Minibinder design against CoA pyrophosphatase

The target is CoA pyrophosphatase, an enzyme that hydrolyzes coenzyme A. The binding site combines strand and loop residues, and the binder is a 74-residue helical protein.

Target sequence: MSDRMLRDRLLATLAGSRPPADLVREARLGVHGDVPAGLMRPEQPRPAAVLVPVVDRADGPGLMLTRRTDHLPDHPGQICFPGGSFEAQDADAVSAALREMQEEVGIGPAGIRVEGFLPPYLTITGFAVAPVVGLLQPDYQTAPDPFEVAEVFEVPLAHALDPDQHQVVDVTVRGQALSYYQIDWQGYRIWGATAAMIVGLSRMMREQ

Starting binder: DDIEEMLEELMPEVREIIEEMGIEDDDRRQLIRMVAVGMFVNAAEKHGLDEDEFDDALEEFLEMIQEAFEEAAQ

This is the structural model for those sequences.
Amino acid sequence: MSDRMLRDRLLATLAGSRPPADLVREARLGVHGDVPAGLMRPEQPRPAAVLVPVVDRADGPGLMLTRRTDHLPDHPGQICFPGGSFEAQDADAVSAALREMQEEVGIGPAGIRVEGFLPPYLTITGFAVAPVVGLLQPDYQTAPDPFEVAEVFEVPLAHALDPDQHQVVDVTVRGQALSYYQIDWQGYRIWGATAAMIVGLSRMMREQ
Amino acid sequence: DDIEEMLEELMPEVREIIEEMGIEDDDRRQLIRMVAVGMFVNAAEKHGLDEDEFDDALEEFLEMIQEAFEEAAQ
Repeated sequence: MSDRMLRDRLLATLAGSRPPADLVREARLGVHGDVPAGLMRPEQPRPAAVLVPVVDRADGPGLMLTRRTDHLPDHPGQICFPGGSFEAQDADAVSAALREMQEEVGIGPAGIRVEGFLPPYLTITGFAVAPVVGLLQPDYQTAPDPFEVAEVFEVPLAHALDPDQHQVVDVTVRGQALSYYQIDWQGYRIWGATAAMIVGLSRMMREQ
Repeated sequence: DDIEEMLEELMPEVREIIEEMGIEDDDRRQLIRMVAVGMFVNAAEKHGLDEDEFDDALEEFLEMIQEAFEEAAQ
């Protein structure tokens, strides 16, 4: 798929998307979650939001990701979308995702155009995640929080969405089969929830 | 206390997962942490922990998991 057509197809895919009416319920029902049966099913998963930042480059869109610092107790060194738990001041998933983007990466809401939503996702860690897709211009400037974020980088969106790049890793956890996706790019290893959301977007765009 | 007892009741399951999956590399350890945190979230919900109690308990739990990794590596 050409890079220019990829941007237009992304926006067309997102045009009909809506924020979840009931984030926890939709994630818990497994409409688009990948929590394996038998691993864990909290009755009240904690709500969270992530920003899926797409950089609108003329030669092909980029997908922005962060790498967490190694000293963080949870997910050290993991490649993630900016995001976190809802806080009291967050009016909705968009507010939460934009707040986390500003806190972690230093890009404020004025630099981000919200274009749509991916289906809610239930993580193994018991979070119900609302992914918010935002479009950024290529002249963005970052001010990452060095305590939380070791690196901010881009993966070509065409690479991330290419099904041939989606590896399936099989493991057994608590006697249950678990499969997760892995996407490798230039030594970066994207896996778990982050890879699952990227694979989900790839499928949405192909099924149009 | 009740929180420490909750955490100690989770640890046998964590050690069982460590034995089952192995701790060969950082990705395995990270997956085990993620599963264990999910179990912790469920337990914290059942015990009615508030936000401060949740944060403190999670921090302690992650330290207990790290100690279990170190024990398994010996």

At the start, binder helix 1 lies along target V173 and R174. Helix 2 runs from target R189 and W191, past H75, P76, I124 and T125, to the P42–Q44 loop. Helix 3 meets target R46, P73 and D74.

All structures and outcomes here come from prediction, and no binding has been measured. Substitutions are in the binder, and each design is compared with the working design, meaning the best one up to that point.

1. I17W/Q30Y/V37L/V41H is strongly disfavored by the calculation. In the starting binder, I17 rests against target R174, V37 against T125 and V41 against R46, while Q30 touches target W191 and hydrogen-bonds to the P76 backbone. The variant cannot be placed reliably. Every replacement is larger, so crowding is plausible, but no single one can be blamed.

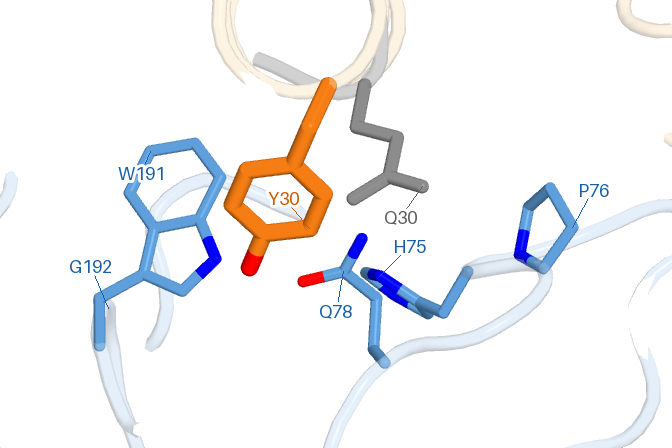
Q30Y near target H75, P76, Q78 and W191, with the old side chain gray, the new one orange and target residues blue. Dashes in these pictures mark polar contacts in a single prediction; a bond that most other predictions lack is treated as absent in the text.

2. G38K/E45M is expected to reduce affinity. Binder G38 only grazes target M40 and I124–G126, and binder E45 hydrogen-bonds to the backbone of target Q44, despite sitting near the like-charged E43. No dependable binding mode emerges. Lysine may not fit where glycine sits, and methionine cannot make the glutamate's hydrogen bond.

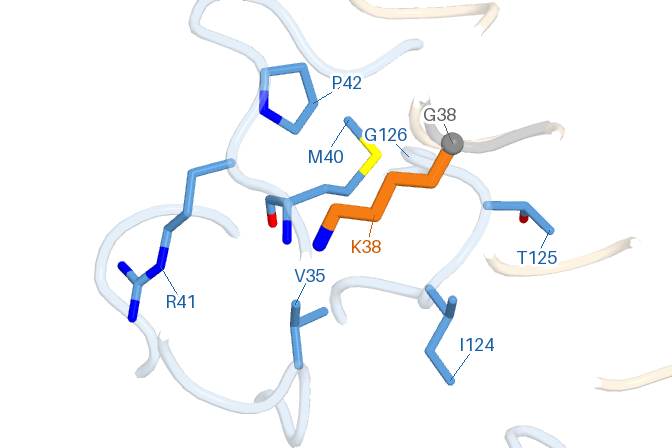
G38K laid onto the earlier design's pose, near target M40, P42 and I124–G126.

3. V35A is predicted to destabilize the complex severely. Binder V35, in helix 2, makes a nonpolar contact with target V173, and with alanine the binder's position becomes uncertain. So large an effect from removing two methyl groups suggests that this hydrophobic patch needs to stay filled.

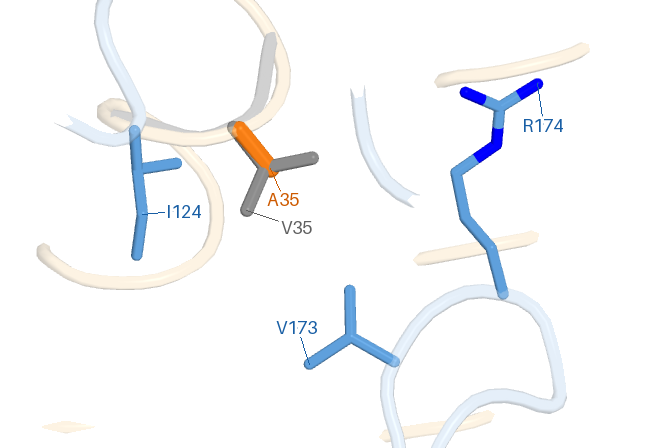
V35A laid onto the earlier design's pose, near target I124, V173 and R174.

4. E13Q/R33Q is favored by the calculation and becomes the working design. In helix 1, the salt bridge from binder E13 to target R174 gives way to a hydrogen bond. In helix 2, R33 leans on target P76, whereas Q33 hydrogen-bonds to the backbone of target P73. Neutral amides appear to suit these polar groups, though the benefit cannot be divided between the substitutions.

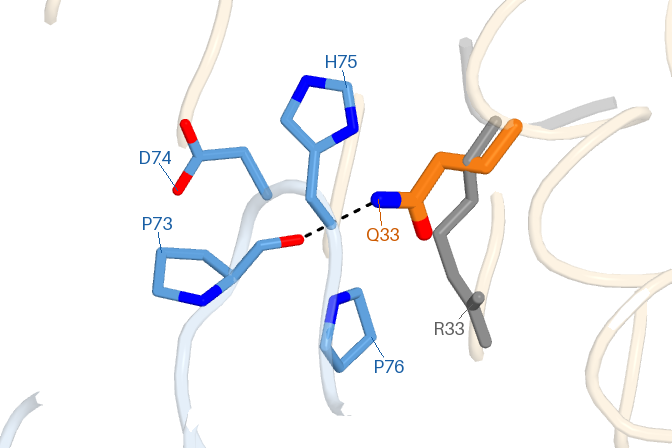
R33Q beside target P73, D74, H75 and P76.

5. With M21V/L31M, affinity is expected to fall sharply. Binder M21 touches target V173, and binder L31 nestles among target V171, Y180 and W191. The variant has no trustworthy placement. Both positions remain hydrophobic, which suggests that length or shape also matters for at least one of them.

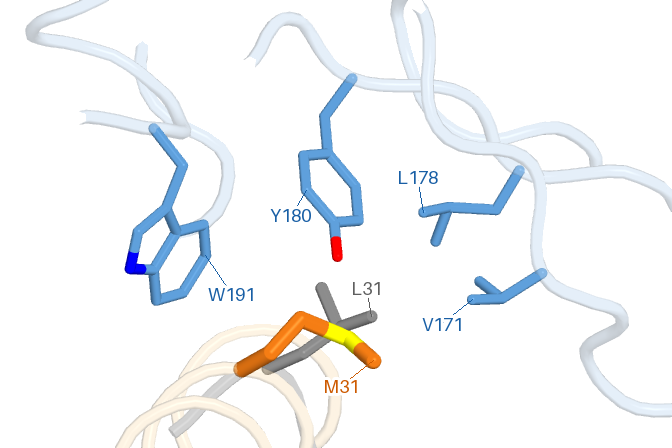
L31M among target V171, L178, Y180 and W191.

6. The calculation disfavors D27E. Binder D27, early in helix 2, forms a salt bridge with target R189 and both touches and hydrogen-bonds to target W191. The longer glutamate keeps the salt bridge but loses the tryptophan. Contact with W191 may therefore be worth more here than the charge pair alone.

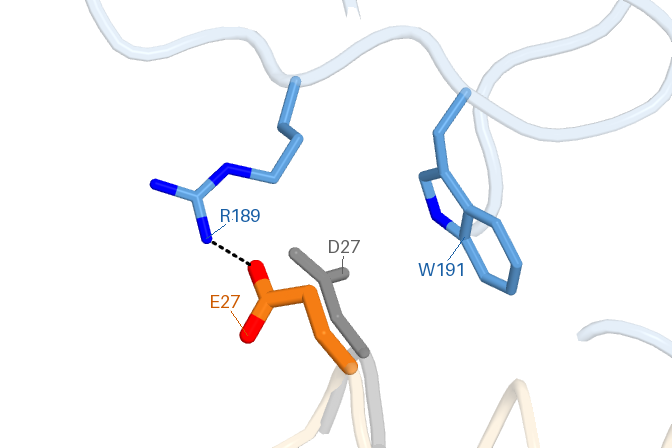
D27E next to target R189 and W191.

7. E20A/N42Q is predicted to be strongly destabilizing. Binder E20 hydrogen-bonds to the backbone of target R174, while binder N42 only brushes the target's L39–P42 loop. The variant's position on the target is unresolved. Alanine cannot make the glutamate's bond, a likely cost, although the longer side chain at 42 may also contribute.

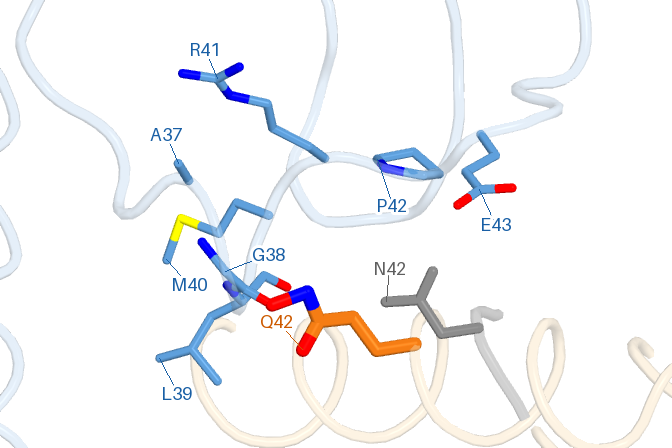
N42Q along the target loop from A37 to E43.

8. A large reduction in affinity is expected for V37H/V41L/D55Y/L62V. In the working design, binder V37, V41 and L62 sit against target T125, P42 and P73 respectively, and binder D55 forms a salt bridge with target R46. The prediction yields no reliable arrangement. As in design 1, both valines are enlarged, but losing the charge pair or shortening L62 could matter too.

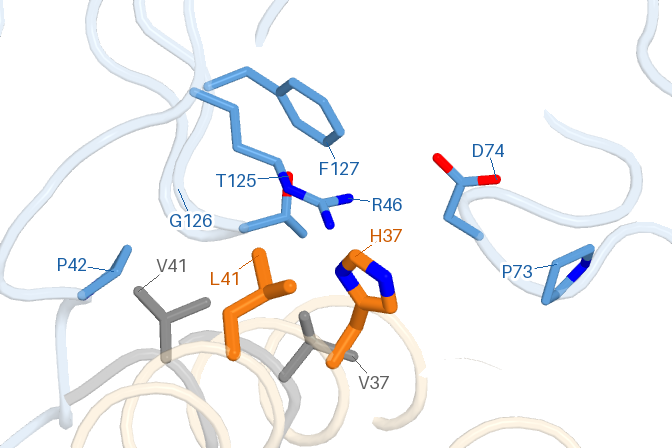
V41L and V37H near target P42, R46, P73, D74 and T125–F127.

9. M21I/D27W/V35F/M39W is disfavored by the calculation. Binder I21 keeps the contact with target V173, F35 reaches target L39, I124, V173 and L178, and W39 settles against target M40 and R174. Binder W27 spreads over target V169, V171, Y180 and R189, giving up the salt bridge and the contact with W191. Elsewhere, binder E16 pairs with target R174 and Q30 bonds to W191, while E45 loses target E43. The added hydrophobic contact apparently fails to offset the losses.

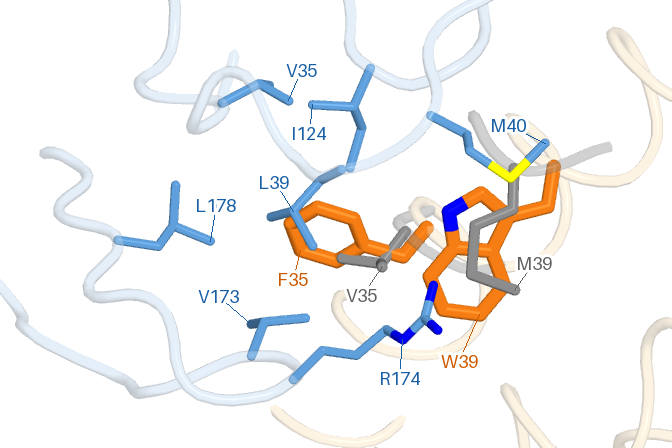
V35F and M39W near target L39, M40, I124, V173, R174 and L178.

10. F54Y is expected to enhance affinity and is carried forward. Either ring, in binder helix 3, lies against target R46, a common pairing of an aromatic with arginine. The hydroxyl may suit these polar surroundings, but the contacts are unchanged and do not explain the gain.

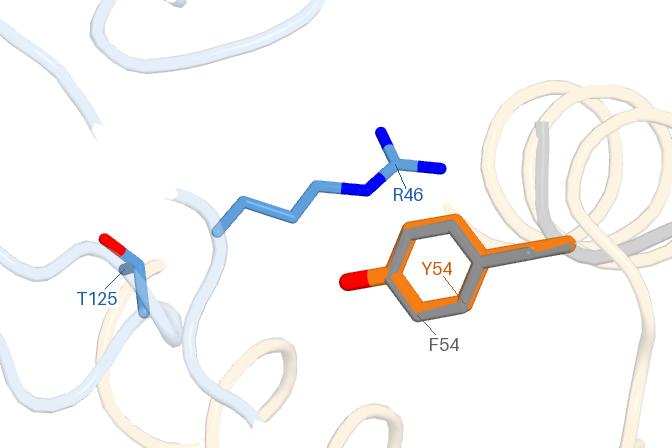
F54Y with target R46 and T125.

11. The calculation heavily disfavors M21R. Binder M21 supplies a nonpolar partner for target V173, and with arginine no credible binding mode is found. A positive charge probably fits poorly against the valine and near target R174.

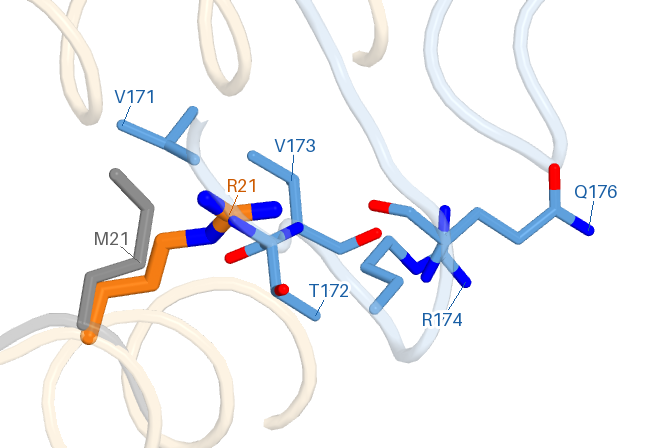
M21R laid onto the earlier design's pose, near target V171–R174 and Q176.

12. E20Y is predicted to destabilize the complex greatly. Binder E20 touches target V173 and hydrogen-bonds to the backbone of R174 and G175, whereas tyrosine merely rests on target T172. New contacts from binder Q13 and E16 to target R174 do not compensate. Together with design 7, this suggests that the carboxylate anchors helix 1 to the loop backbone.

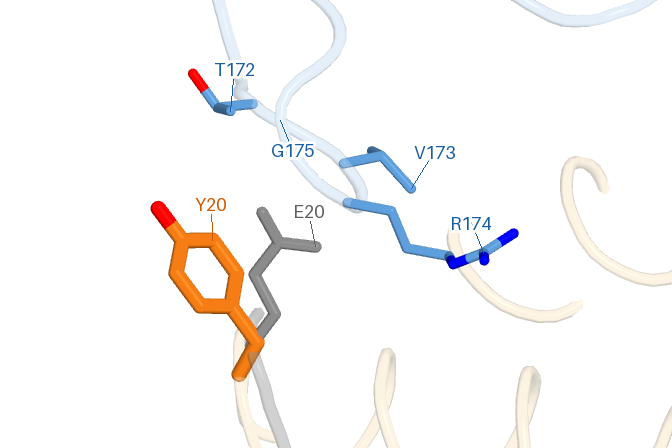
E20Y beside target T172, V173, R174 and G175.

13. M34Q is predicted to stabilize the complex and joins the working design. Binder M34, midway along helix 2, fits among target H75, I124, T125 and W191. Glutamine keeps these contacts and adds hydrogen bonds to target H75 and Q78. The pocket seems to reward a side chain of similar size that also satisfies its polar groups.

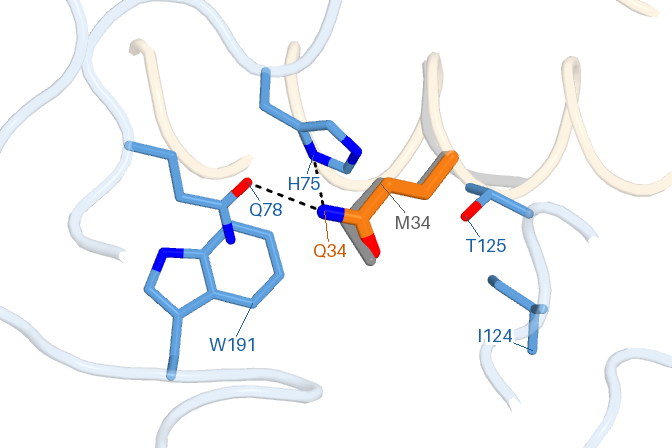
M34Q among target H75, Q78, I124, T125 and W191.

14. The calculation favors D27I/D56A/E59K/F69M, and all four substitutions are kept. Binder I27 gives up the aspartate's salt bridge and hydrogen bond but stays against target R189 and W191 and adds Y180. Binder Q30 trades its packing with target H75 and P76 for Q78 and a hydrogen bond to W191. Binder Q33 gains a bond to the target H75 backbone, and L31 loses target V171. The three helix 3 positions make no lasting contact with the target. A better fit to the aromatic patch is a plausible explanation, but D27I is not tested alone.

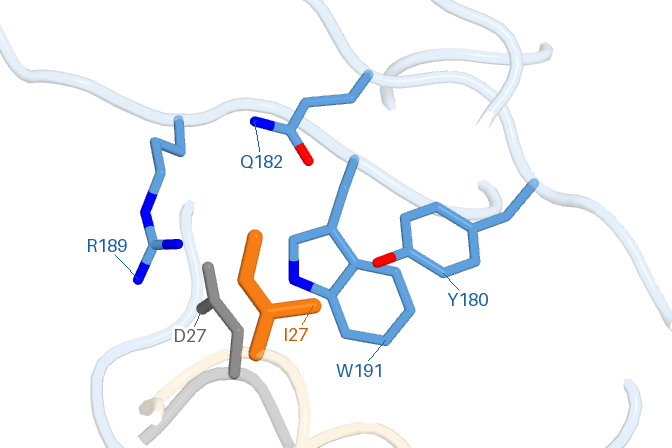
D27I near target Y180, Q182, R189 and W191.

15. Affinity is expected to decrease with E45L. Binder E45 hydrogen-bonds to the backbone of target E43 and Q44, and leucine touches both without bonding. Binder V35, M39 and V41 also lose target P36, L39 and P42, while I17 and L31 gain target V173 and L178. As design 2 hints, the backbone bonds seem to outweigh any repulsion from target E43.

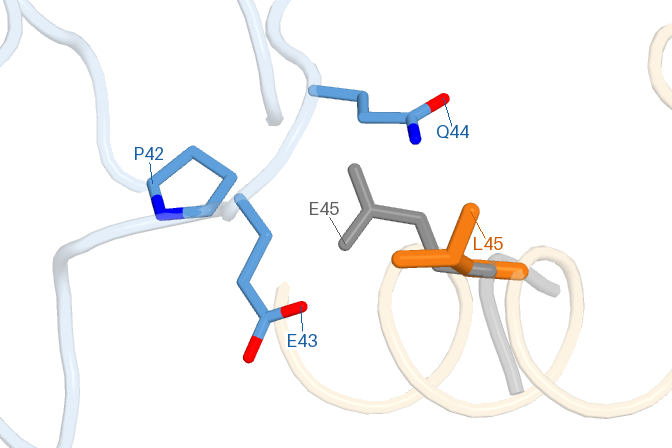
E45L beside target P42, E43 and Q44.

16. Q33L/Y54Q is predicted to destabilize the complex. Binder L33 lies on target P76 but cannot make the glutamine's bonds to the P73 and H75 backbone. Binder Q54 replaces the ring contact with target R46 by a hydrogen bond. Binder E51 and L31 pick up target R46 and L178, but contacts with target P36, L39 and P42 disappear. Either substitution could be responsible.

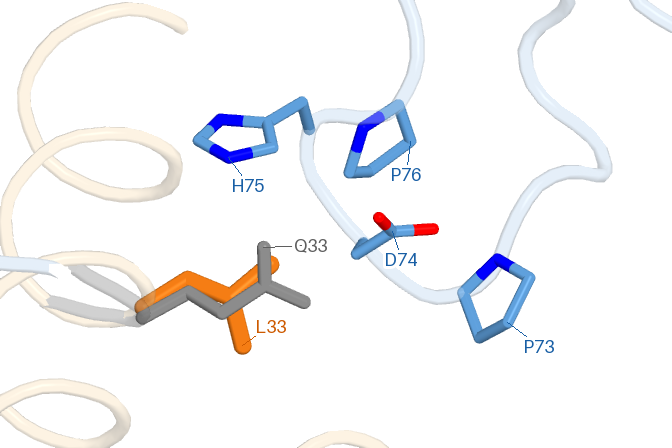
Q33L beside target P73, D74, H75 and P76.

17. Q30L/L62I is disfavored by the calculation. Binder L30 touches target H75, P76 and W191 but lacks the glutamine's hydrogen bonds to the P76 backbone and W191. Binder I62 keeps target P73 and loses D74. Binder Q33 also loses its bond to target H75, and V35 its contact with target P36. The thinner hydrogen-bond network is a likely cause, though the substitutions are not separated.

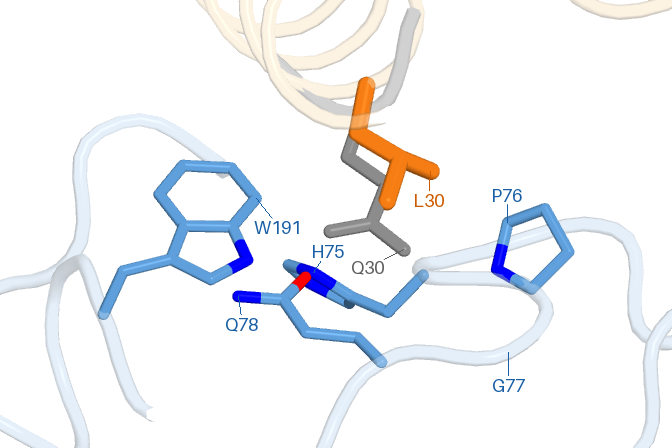
Q30L among target H75–Q78 and W191.

The best overall is design 14, which carries E13Q/D27I/R33Q/M34Q/F54Y/D56A/E59K/F69M. It is strongly favored over the starting binder by the calculation, and its interface is predicted with confidence.

Final binder: DDIEEMLEELMPQVREIIEEMGIEDDIRRQLIQQVAVGMFVNAAEKHGLDEDEYDAALKEFLEMIQEAMEEAAQ

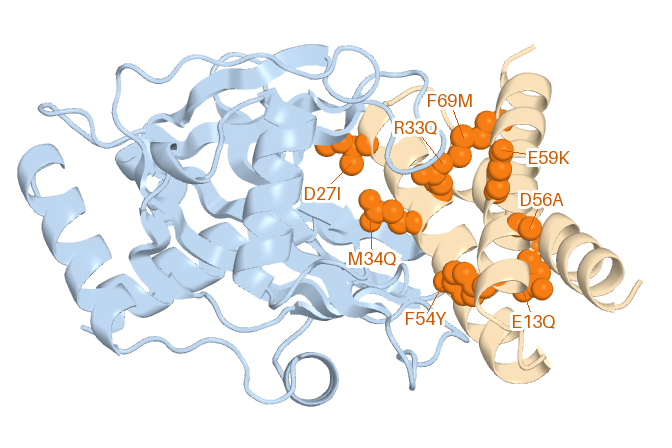
The final complex, with the target pale blue, the binder pale orange and side chains that differ from the start as orange spheres.

Against this target, the predictions favor a second helix that combines close packing with hydrogen bonds. Glutamines at binder positions 30, 33 and 34 engage the target's P73–Q78 segment and W191, with position 34 the best supported because it is tested alone. Binder I27 and L31 cover target Y180 and W191, and the nonpolar M21 and V35 meet target V173.

Around this core, the calculation prefers glutamates at binder positions 20 and 45, which bond to the backbone of target R174–G175 and E43–Q44. It also prefers tyrosine at binder 54 against target R46, an arginine that pairs with binder E51 and D55 as well.

The changes to avoid, by these predictions, are shrinking binder V35, placing arginine at 21, lengthening an aspartate at 27, and replacing the backbone-bonding glutamates with hydrophobic or aromatic residues. Larger side chains at binder 37, 38 and 41 and leucine at 30 or 33 also look unfavorable, although that evidence comes only from combined substitutions.